Interviewer: What does the binder cover on this target, an SMP domain-containing protein from Hypocreomycetidae?

Designer: A mostly nonpolar patch formed by several helices, edged by a loop with a glycine, an arginine and a proline, and by the chain's last residue. The binder is a nanobody, and it reaches the patch with all three of its variable loops, the CDRs. Every structure and every outcome we discuss is computed by a structure prediction model; no assay has measured any of it.

Interviewer: Here are the two sequences, each numbered sequentially from its first residue.

Target: MERDIPQKDELQARAMEGRPITQSEASTIAANESDMTGRGPIKGGTAATAQSIHDRQQHFLEKAGDIARKPIDEITKKDAAEVQSAEEHL

Starting nanobody: QVQLQESGGGLVQAGGSLRLSCTASGRTDSIYTMGWFRQAPGKDREFVAAIIWSVGYTDNAGSVKGRFTISRDNAKNTVYLQMNSLKPEDTAVYYCAASEGYKLRKLSLYSYWGQGTQVTVSS

Predicted starting complex, target first:
């Protein structure tokens, strides 16, 4: 289990499907990668990819949630643009 | 592992309204997005509306924006499609769909589908 790091292409496939990568998963991957290297996580590696996907998903959910809680007449063009941008970066 | 059951279809006059329901059962904890697609005879299945379950964010196809509203009832594991100002062009089989991800419009990313319910809008 200590060396059970998912492949980078597996994470990319999950991201393309929009499937969640949790903060707990990203942190576990980073810890396993650090154990394997004896140093910190690999720059641009699987752990960095997992953290990036998680951060983008959380950013999208935050913007989507902000809009979902607003009355329709309070939703601005900026609000809509921010959610659209966040969705495009998933 | 997830079953979807639609209801509420039928025959309605142009300008009228219908409300479709879709109830999810089974391993629903893996579902993040639910939506509606439709398929008219001789046409491809097309996106209608979707909702992200956790935050309630909705997205609607341009052709139905302002007329159709997707909503949810968390306690019943149910989504609704309120269809107002119906036009003959809305005639189709309407399918409920569910996805294990946050992508709303892409048909290929929906893993679970209902049987479909017919909506017929007469002139």

Interviewer: How does the starting design sit on that patch?

Designer: In CDR1, binder Tyr32 packs against target Pro20. In CDR2, Ile52 rests on Phe60, Val55 on Ala64 and Gly65, and Tyr57 on Ala64, Ile67 and Val83. In CDR3, Tyr102 shares a backbone-to-backbone hydrogen bond with Gly18 and packs on Pro20, Gln57, Phe60 and Leu61. Lys103 lies against Gly18, and Leu109 against Glu17.

Interviewer: Take the mutant with Tyr57Lys in CDR2 and Gly101Ile in CDR3. Does it leave the target bound more firmly than the starting design does?

Designer: No, much less firmly, by prediction, so the starting design stays. Tyr57 covers Ala64, Ile67 and Val83, while Gly101 only grazes Glu17, Gly18 and Arg19. The model can't settle on a placement for the mutant, so there are no new contacts to read. A charged lysine probably suits that nonpolar pocket poorly, but the two effects can't be separated.

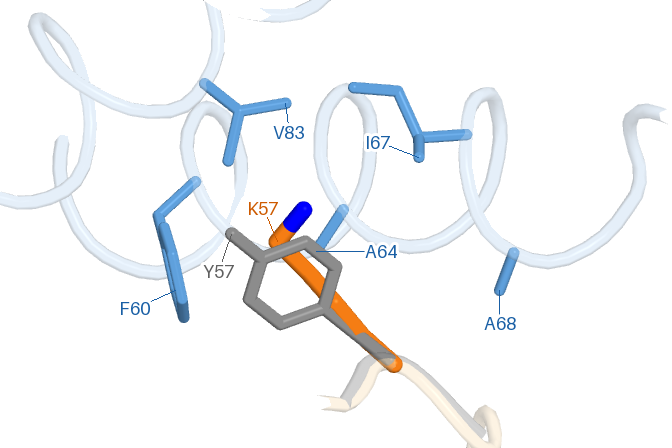
Tyr57Lys laid onto the earlier design's pose, with the old side chain gray, the new one orange, and target residues Phe60, Ala64, Ile67, Ala68 and Val83 blue. The close-ups each come from a single predicted structure, whose polar contacts are dashed; the description keeps to bonds found in a majority of the models.

Interviewer: Next come Tyr102His and Lys103Phe, neighbors in CDR3. Do they weaken binding?

Designer: No, the pair is predicted to strengthen it, and it becomes the working design. His102 keeps the backbone bond to Gly18 and the packing on Gln57, Phe60 and Leu61, but loses Pro20. Phe103 packs on Glu17, Gly18, Glu87 and Leu90, where the lysine touched only Gly18. That wider nonpolar contact may well account for the gain, though the pair was tested only together.

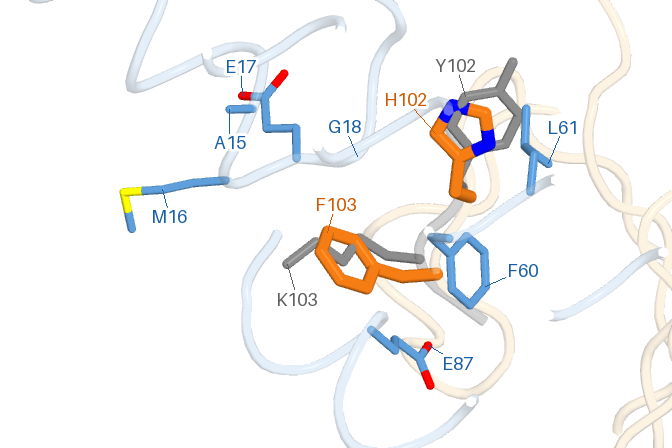
Tyr102His and Lys103Phe beside target residues Ala15, Met16, Glu17, Gly18, Phe60, Leu61 and Glu87.

Interviewer: Back in CDR2, does the Ile52Phe and Tyr57Phe mutant still hold onto the target as well as the working design?

Designer: No, it is predicted to hold on far less well, and it is set aside. Ile52 had been packing on Phe60 and Leu61, and Tyr57 on Ala64, Ile67 and Val83. Neither phenylalanine gets a reliable position in the model. Phe57 lacks tyrosine's hydroxyl and Phe52 is bulkier than isoleucine; either change could matter, and the pair doesn't say which.

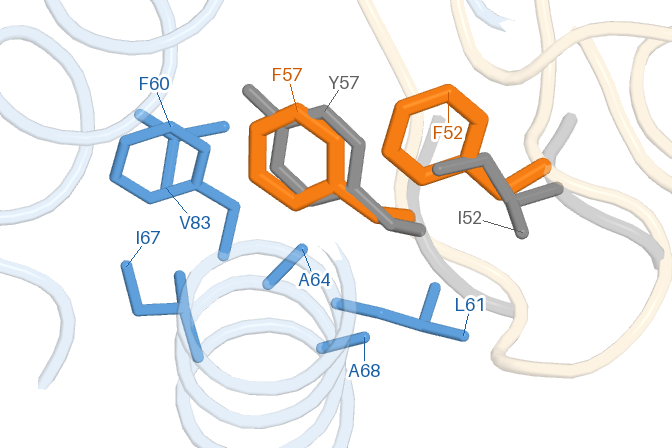
Ile52Phe and Tyr57Phe near target residues Phe60, Leu61, Ala64, Ile67, Ala68 and Val83.

Interviewer: Suppose Tyr57Phe is paired with Gly101Arg instead. Is that likely to be harmful to binding?

Designer: Yes, likely very harmful, according to the model, so the working design is unchanged. Tyr57 gives up its known packing on Ala64, Ile67 and Val83, and Gly101 its light touch on Glu17, Gly18 and Arg19, for a pose the model doesn't trust. An arginine at 101 would put positive charge near the target's own Arg19, which may hurt, but the blame can't be divided.

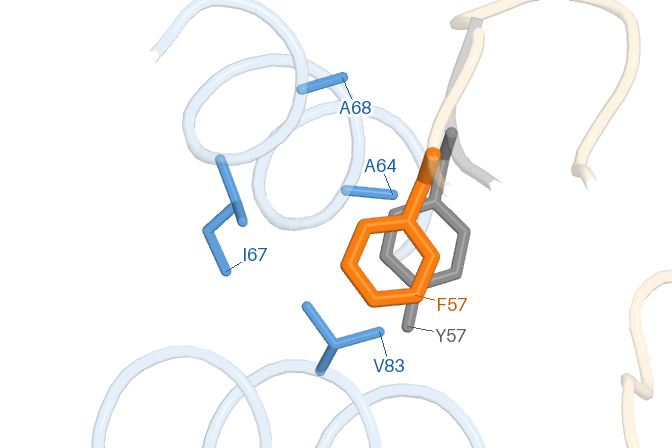
Tyr57Phe beside target residues Ala64, Ile67, Ala68 and Val83.

Interviewer: Now a single substitution, His102Ser. Does it bind the target more firmly than the working design?

Designer: Yes, more firmly, the model predicts, and it is carried forward. That is surprising on contacts alone: serine drops the histidine's packing on Gln57, Phe60 and Leu61. The backbone bond to Gly18 stays, and the serine side chain adds a hydrogen bond to Gly18's backbone. That small polar group may make up for the lost packing.

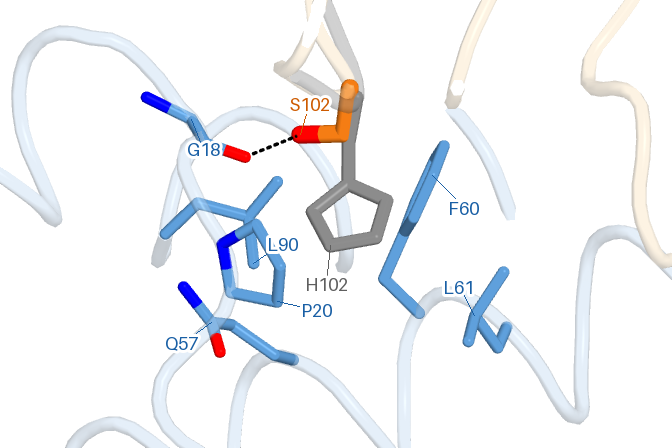
His102Ser near target residues Gly18, Pro20, Gln57, Phe60, Leu61 and Leu90.

Interviewer: Does Ser102Phe weaken binding?

Designer: Yes, it is predicted to, and Ser102 stays. Phe102 keeps the backbone bond to Gly18 and packs on Gly18, Pro20, Gln57, Phe60, Leu61 and Leu90, but loses the serine side chain's hydrogen bond. More contact, yet a worse prediction: perhaps a rigid aromatic ring is a costly fit here, though the contacts don't show it.

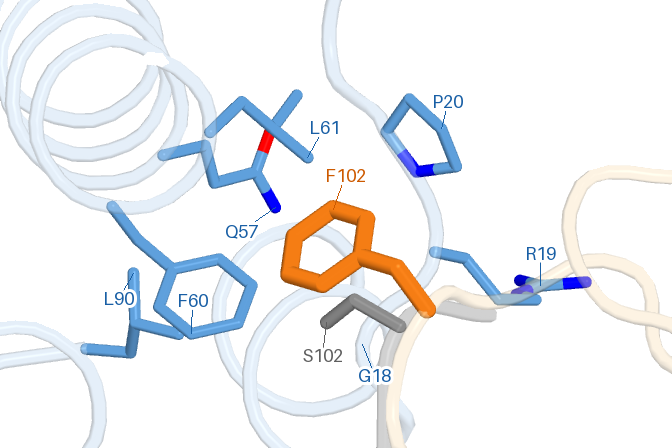
Ser102Phe among target residues Gly18, Arg19, Pro20, Gln57, Phe60, Leu61 and Leu90.

Interviewer: Consider Tyr32Pro in CDR1 with Leu104Phe in CDR3. Does that mutant still hold onto the target as well as before?

Designer: No, it holds on far less well in the prediction, and the working design stands. Tyr32 packs on Pro20 and Leu61, whereas Leu104 only skims Glu87. With both changed, neither new residue has a dependable position. Proline has no aromatic ring to lay against Pro20 and Leu61, a likely part of the loss, but Leu104Phe isn't tested separately.

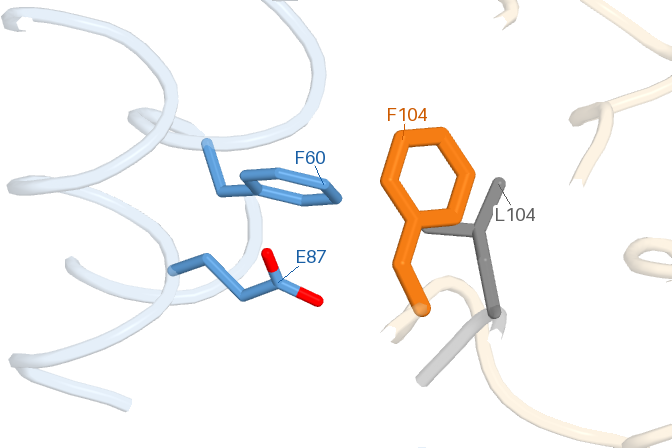
Leu104Phe near target residues Phe60 and Glu87.

Interviewer: What about leucine at both CDR2 positions, Ile52Leu with Tyr57Leu? Is that likely to be harmful?

Designer: Yes, likely very harmful, by prediction, and it goes no further. Ile52 rests on Phe60 at this stage, and Tyr57 on its usual trio of Ala64, Ile67 and Val83. The leucines are nonpolar too, but the model finds no pose it trusts. Losing tyrosine's ring and hydroxyl is a plausible cause, with the share due to Ile52Leu unknown.

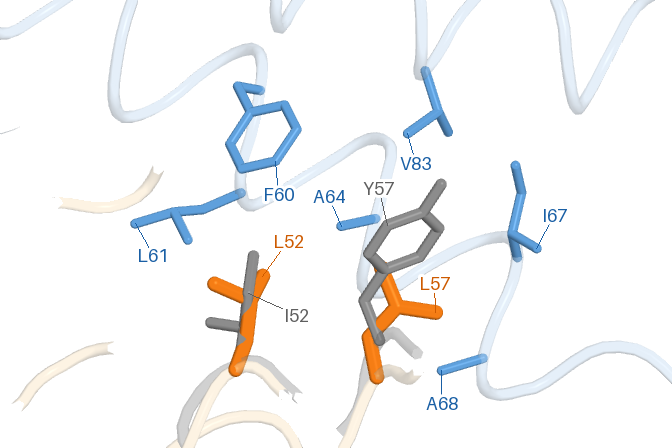
Ile52Leu and Tyr57Leu beside target residues Phe60, Leu61, Ala64, Ile67, Ala68 and Val83.

Interviewer: Does combining Ser102Phe with Phe103Arg give firmer binding than the working design?

Designer: No, less firm, the model predicts, so Ser102 and Phe103 remain. Phe102 again packs on Pro20, Gln57, Phe60 and Leu61 and keeps the backbone bond to Gly18. The Arg103 side chain hydrogen-bonds to the backbones of Met16, Glu87 and Leu90, but packs only on Leu90, giving up Glu17, Gly18 and Glu87. Val55 also loses Leu61. The new hydrogen bonds apparently don't repay the lost packing.

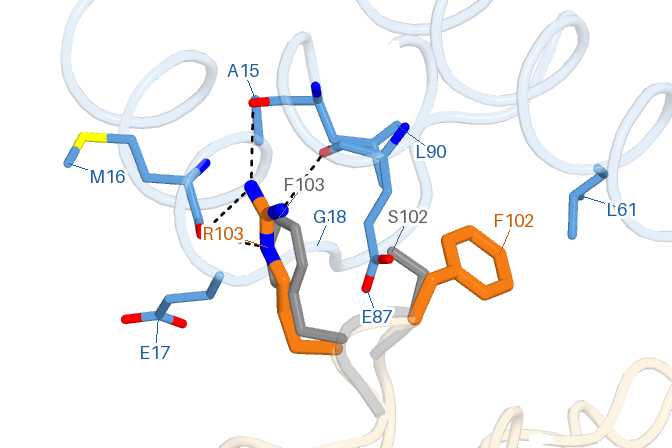
Ser102Phe and Phe103Arg near target residues Ala15, Met16, Glu17, Gly18, Leu61, Glu87 and Leu90.

Interviewer: Does Ser102Tyr, together with Arg105Lys, weaken binding?

Designer: Yes, it is expected to, and the working design holds. Tyr102 keeps the backbone bond to Gly18 and packs on Pro20, Gln57, Phe60 and Leu61, but the serine's own hydrogen bond goes, and so does Val55's contact with Leu61. Residue 105 has no steady target contact before or after. As with phenylalanine, a large ring at 102 seems a poor trade, though this pair doesn't isolate it.

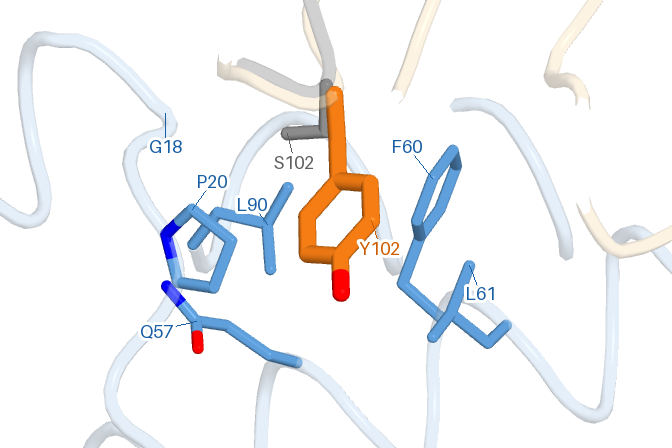
Ser102Tyr beside target residues Gly18, Pro20, Gln57, Phe60, Leu61 and Leu90.

Interviewer: In CDR2, does the Val55Ile and Gly56Arg mutant still hold the target as well?

Designer: No, far less well, on the model's reckoning, and it is dropped. Val55 packs on Leu61, Ala64 and Gly65; Ile55 keeps the first two and loses Gly65. Position 56 just brushes Ala68 either way. That is a small change in contacts for a large predicted loss, so they don't really explain it. The bulk and charge of Arg56 beside a small alanine may contribute.

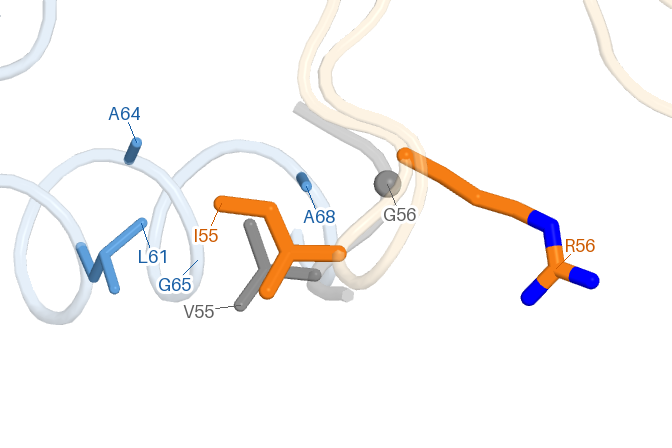
Val55Ile and Gly56Arg near target residues Leu61, Ala64, Gly65 and Ala68.

Interviewer: Are Gly101Asn and Phe103Gln, together in CDR3, likely to be harmful?

Designer: Yes, likely very harmful, by prediction, and both original residues stay. Phe103 packs on Glu17, Gly18, Glu87 and Leu90, and Gly101 lightly touches Glu17, Gly18 and Arg19. The mutant's placement is too uncertain to read. Swapping a nonpolar ring for a polar glutamine probably costs packing, but Gly101Asn may share the blame.

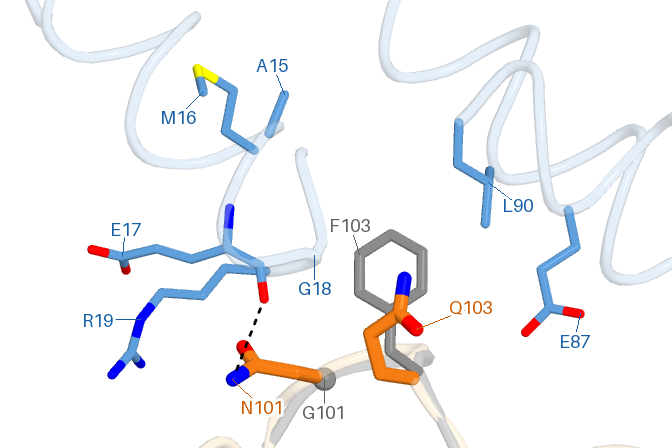
Gly101Asn and Phe103Gln among target residues Ala15, Met16, Glu17, Gly18, Arg19, Glu87 and Leu90.

Interviewer: Next is Glu100Arg with Ser102Met. Is the target bound more firmly than by the working design?

Designer: Yes, more firmly, the model predicts, and this becomes the working design. Met102 keeps the backbone bond to Gly18 and packs on Gly18, Pro20, Gln57, Phe60, Leu61 and Leu90, in place of serine's side-chain hydrogen bond. Ile52 gains Leu61, while Val55 loses Leu61 and Ala64. Arg100 still packs on Arg19, though now with like charges close together, which should not help by itself. Methionine's flexible, nonpolar chain is the likelier source of the gain, but the pair leaves that unproven.

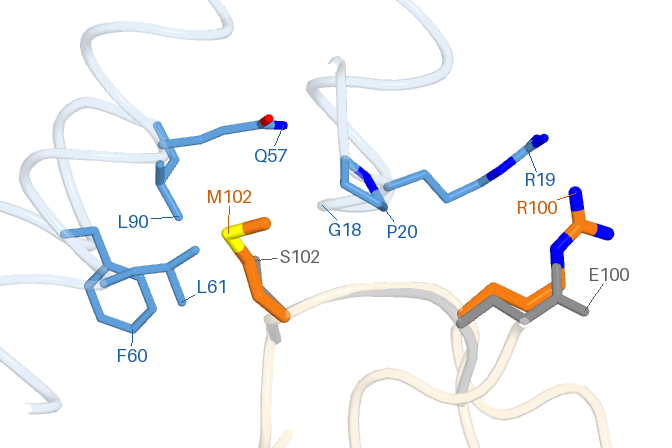
Glu100Arg and Ser102Met near target residues Gly18, Arg19, Pro20, Gln57, Phe60, Leu61 and Leu90.

Interviewer: Does Met102Arg, on its own, weaken binding?

Designer: Yes, severely, in the prediction, so Met102 stays. Arg102 keeps the backbone bond to Gly18 and packs on Pro20, Phe60 and Leu61, but loses the packing on Gly18, Gln57 and Leu90. Ile52 loses Leu61. Val55 regains Ala64, and Leu104's backbone gains a hydrogen bond to Glu87, which evidently isn't enough. A positive charge probably suits this largely nonpolar spot badly.

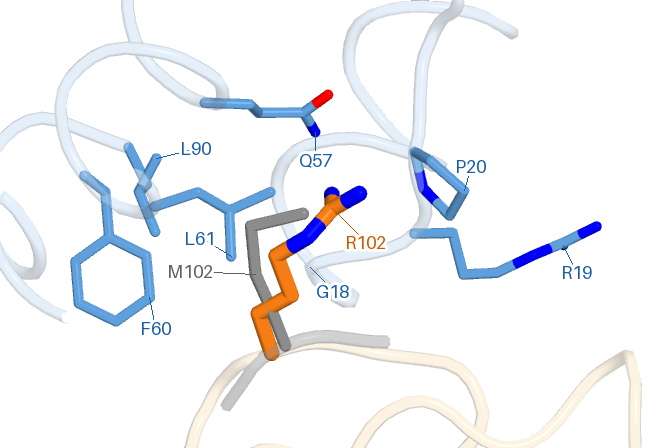
Met102Arg beside target residues Gly18, Arg19, Pro20, Gln57, Phe60, Leu61 and Leu90.

Interviewer: And Phe103Trp, a larger aromatic: does that mutant still hold onto the target as well as before?

Designer: No, it is predicted to hold on far less well, and Phe103 is kept. Trp103 packs on the same four residues, Glu17, Gly18, Glu87 and Leu90, and its side chain even adds a hydrogen bond to Met16's backbone. The only loss listed is Met102's contact with Leu61. Tryptophan's extra bulk may disturb its neighbor, but the contacts don't account for so large a drop.

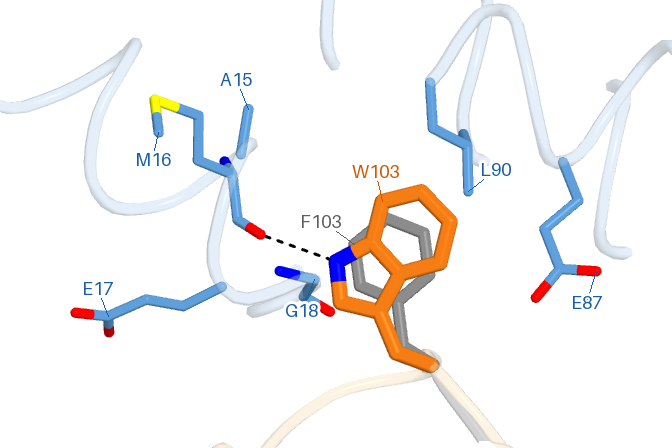
Phe103Trp near target residues Ala15, Met16, Glu17, Gly18, Glu87 and Leu90.

Interviewer: Tyr57Val tests position 57 alone. Is it likely to be harmful?

Designer: Yes, likely very harmful, by the model's estimate, and Tyr57 remains. Val57 still packs on Ala64 but no longer reaches Ile67 or Val83. Val55 loses Gly65 and Met102 loses Leu61. Valine is simply smaller, and has no ring to cover the outer part of the pocket.

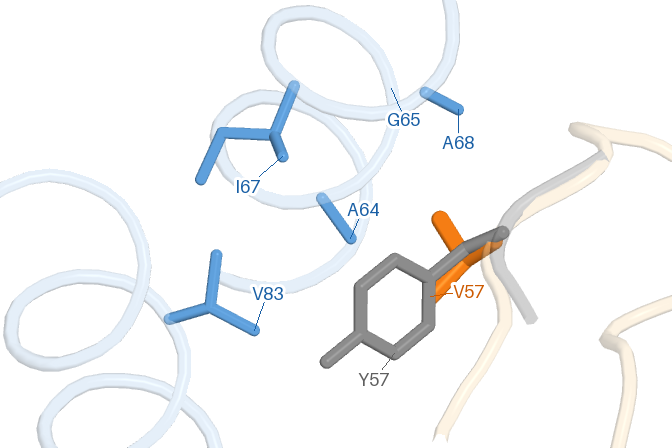
Tyr57Val beside target residues Ala64, Gly65, Ile67, Ala68 and Val83.

Interviewer: Does Tyr57Asn with Phe103Leu give firmer binding than the working design?

Designer: No, much less firm, the model predicts, and the working design is unchanged. Asn57 keeps only Ala64, losing Ile67 and Val83, as valine did. Leu103 keeps Glu17, Gly18 and Glu87 but loses Leu90. Val55 gains Leu61, which doesn't rescue the mutant. A small polar side chain at 57 is a likely culprit, though Leu103 could add to the damage.

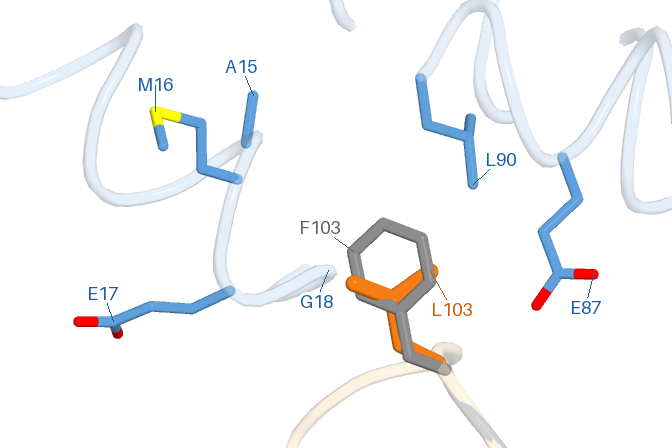
Phe103Leu near target residues Ala15, Met16, Glu17, Gly18, Glu87 and Leu90.

Interviewer: Which design comes out best overall?

Designer: The one carrying Glu100Arg, Tyr102Met and Lys103Phe relative to the start. It is predicted to bind far better than the starting design, with a confidently modelled interface.

Final nanobody: QVQLQESGGGLVQAGGSLRLSCTASGRTDSIYTMGWFRQAPGKDREFVAAIIWSVGYTDNAGSVKGRFTISRDNAKNTVYLQMNSLKPEDTAVYYCAASRGMFLRKLSLYSYWGQGTQVTVSS

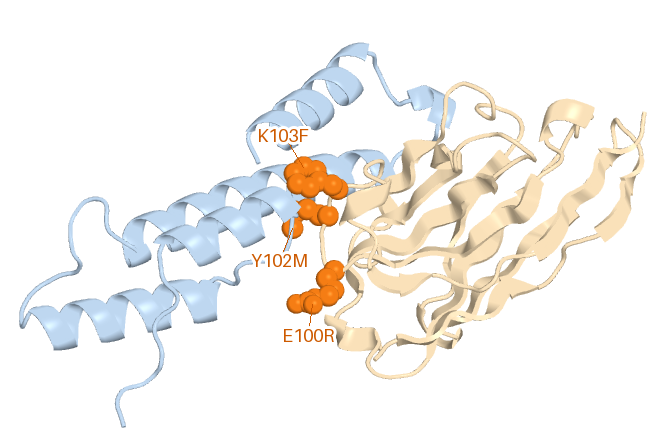
The whole final complex, target pale blue and binder pale orange, with the side chains that differ from the start shown as orange spheres.

Interviewer: So what does this target want from a binder?

Designer: The predictions favor a nonpolar surface with a close fit. At 57, keep tyrosine over Ala64, Ile67 and Val83: every replacement tried there comes out far worse, and valine shows it alone. At 103, phenylalanine suits the edge formed by Glu17, Gly18, Glu87 and Leu90. Tryptophan alone is much worse, and arginine, glutamine and leucine all sit in losing pairs.

At 102, the backbone bond to Gly18 persists whatever the side chain. Methionine looks best, though it arrives with Glu100Arg. Serine beats histidine, the large rings fall short of serine, and arginine is clearly poor in methionine's place. More contacts don't guarantee a better prediction.

Elsewhere the evidence is softer, because the changes came in pairs. It favors keeping Tyr32 against Pro20, Ile52 against Phe60, Val55 beside Gly65, and glycine at 56 and 101. Leu109, on Glu17, is never varied. Above all, avoid putting charge into the nonpolar patch, or trading snug packing for a few extra hydrogen bonds.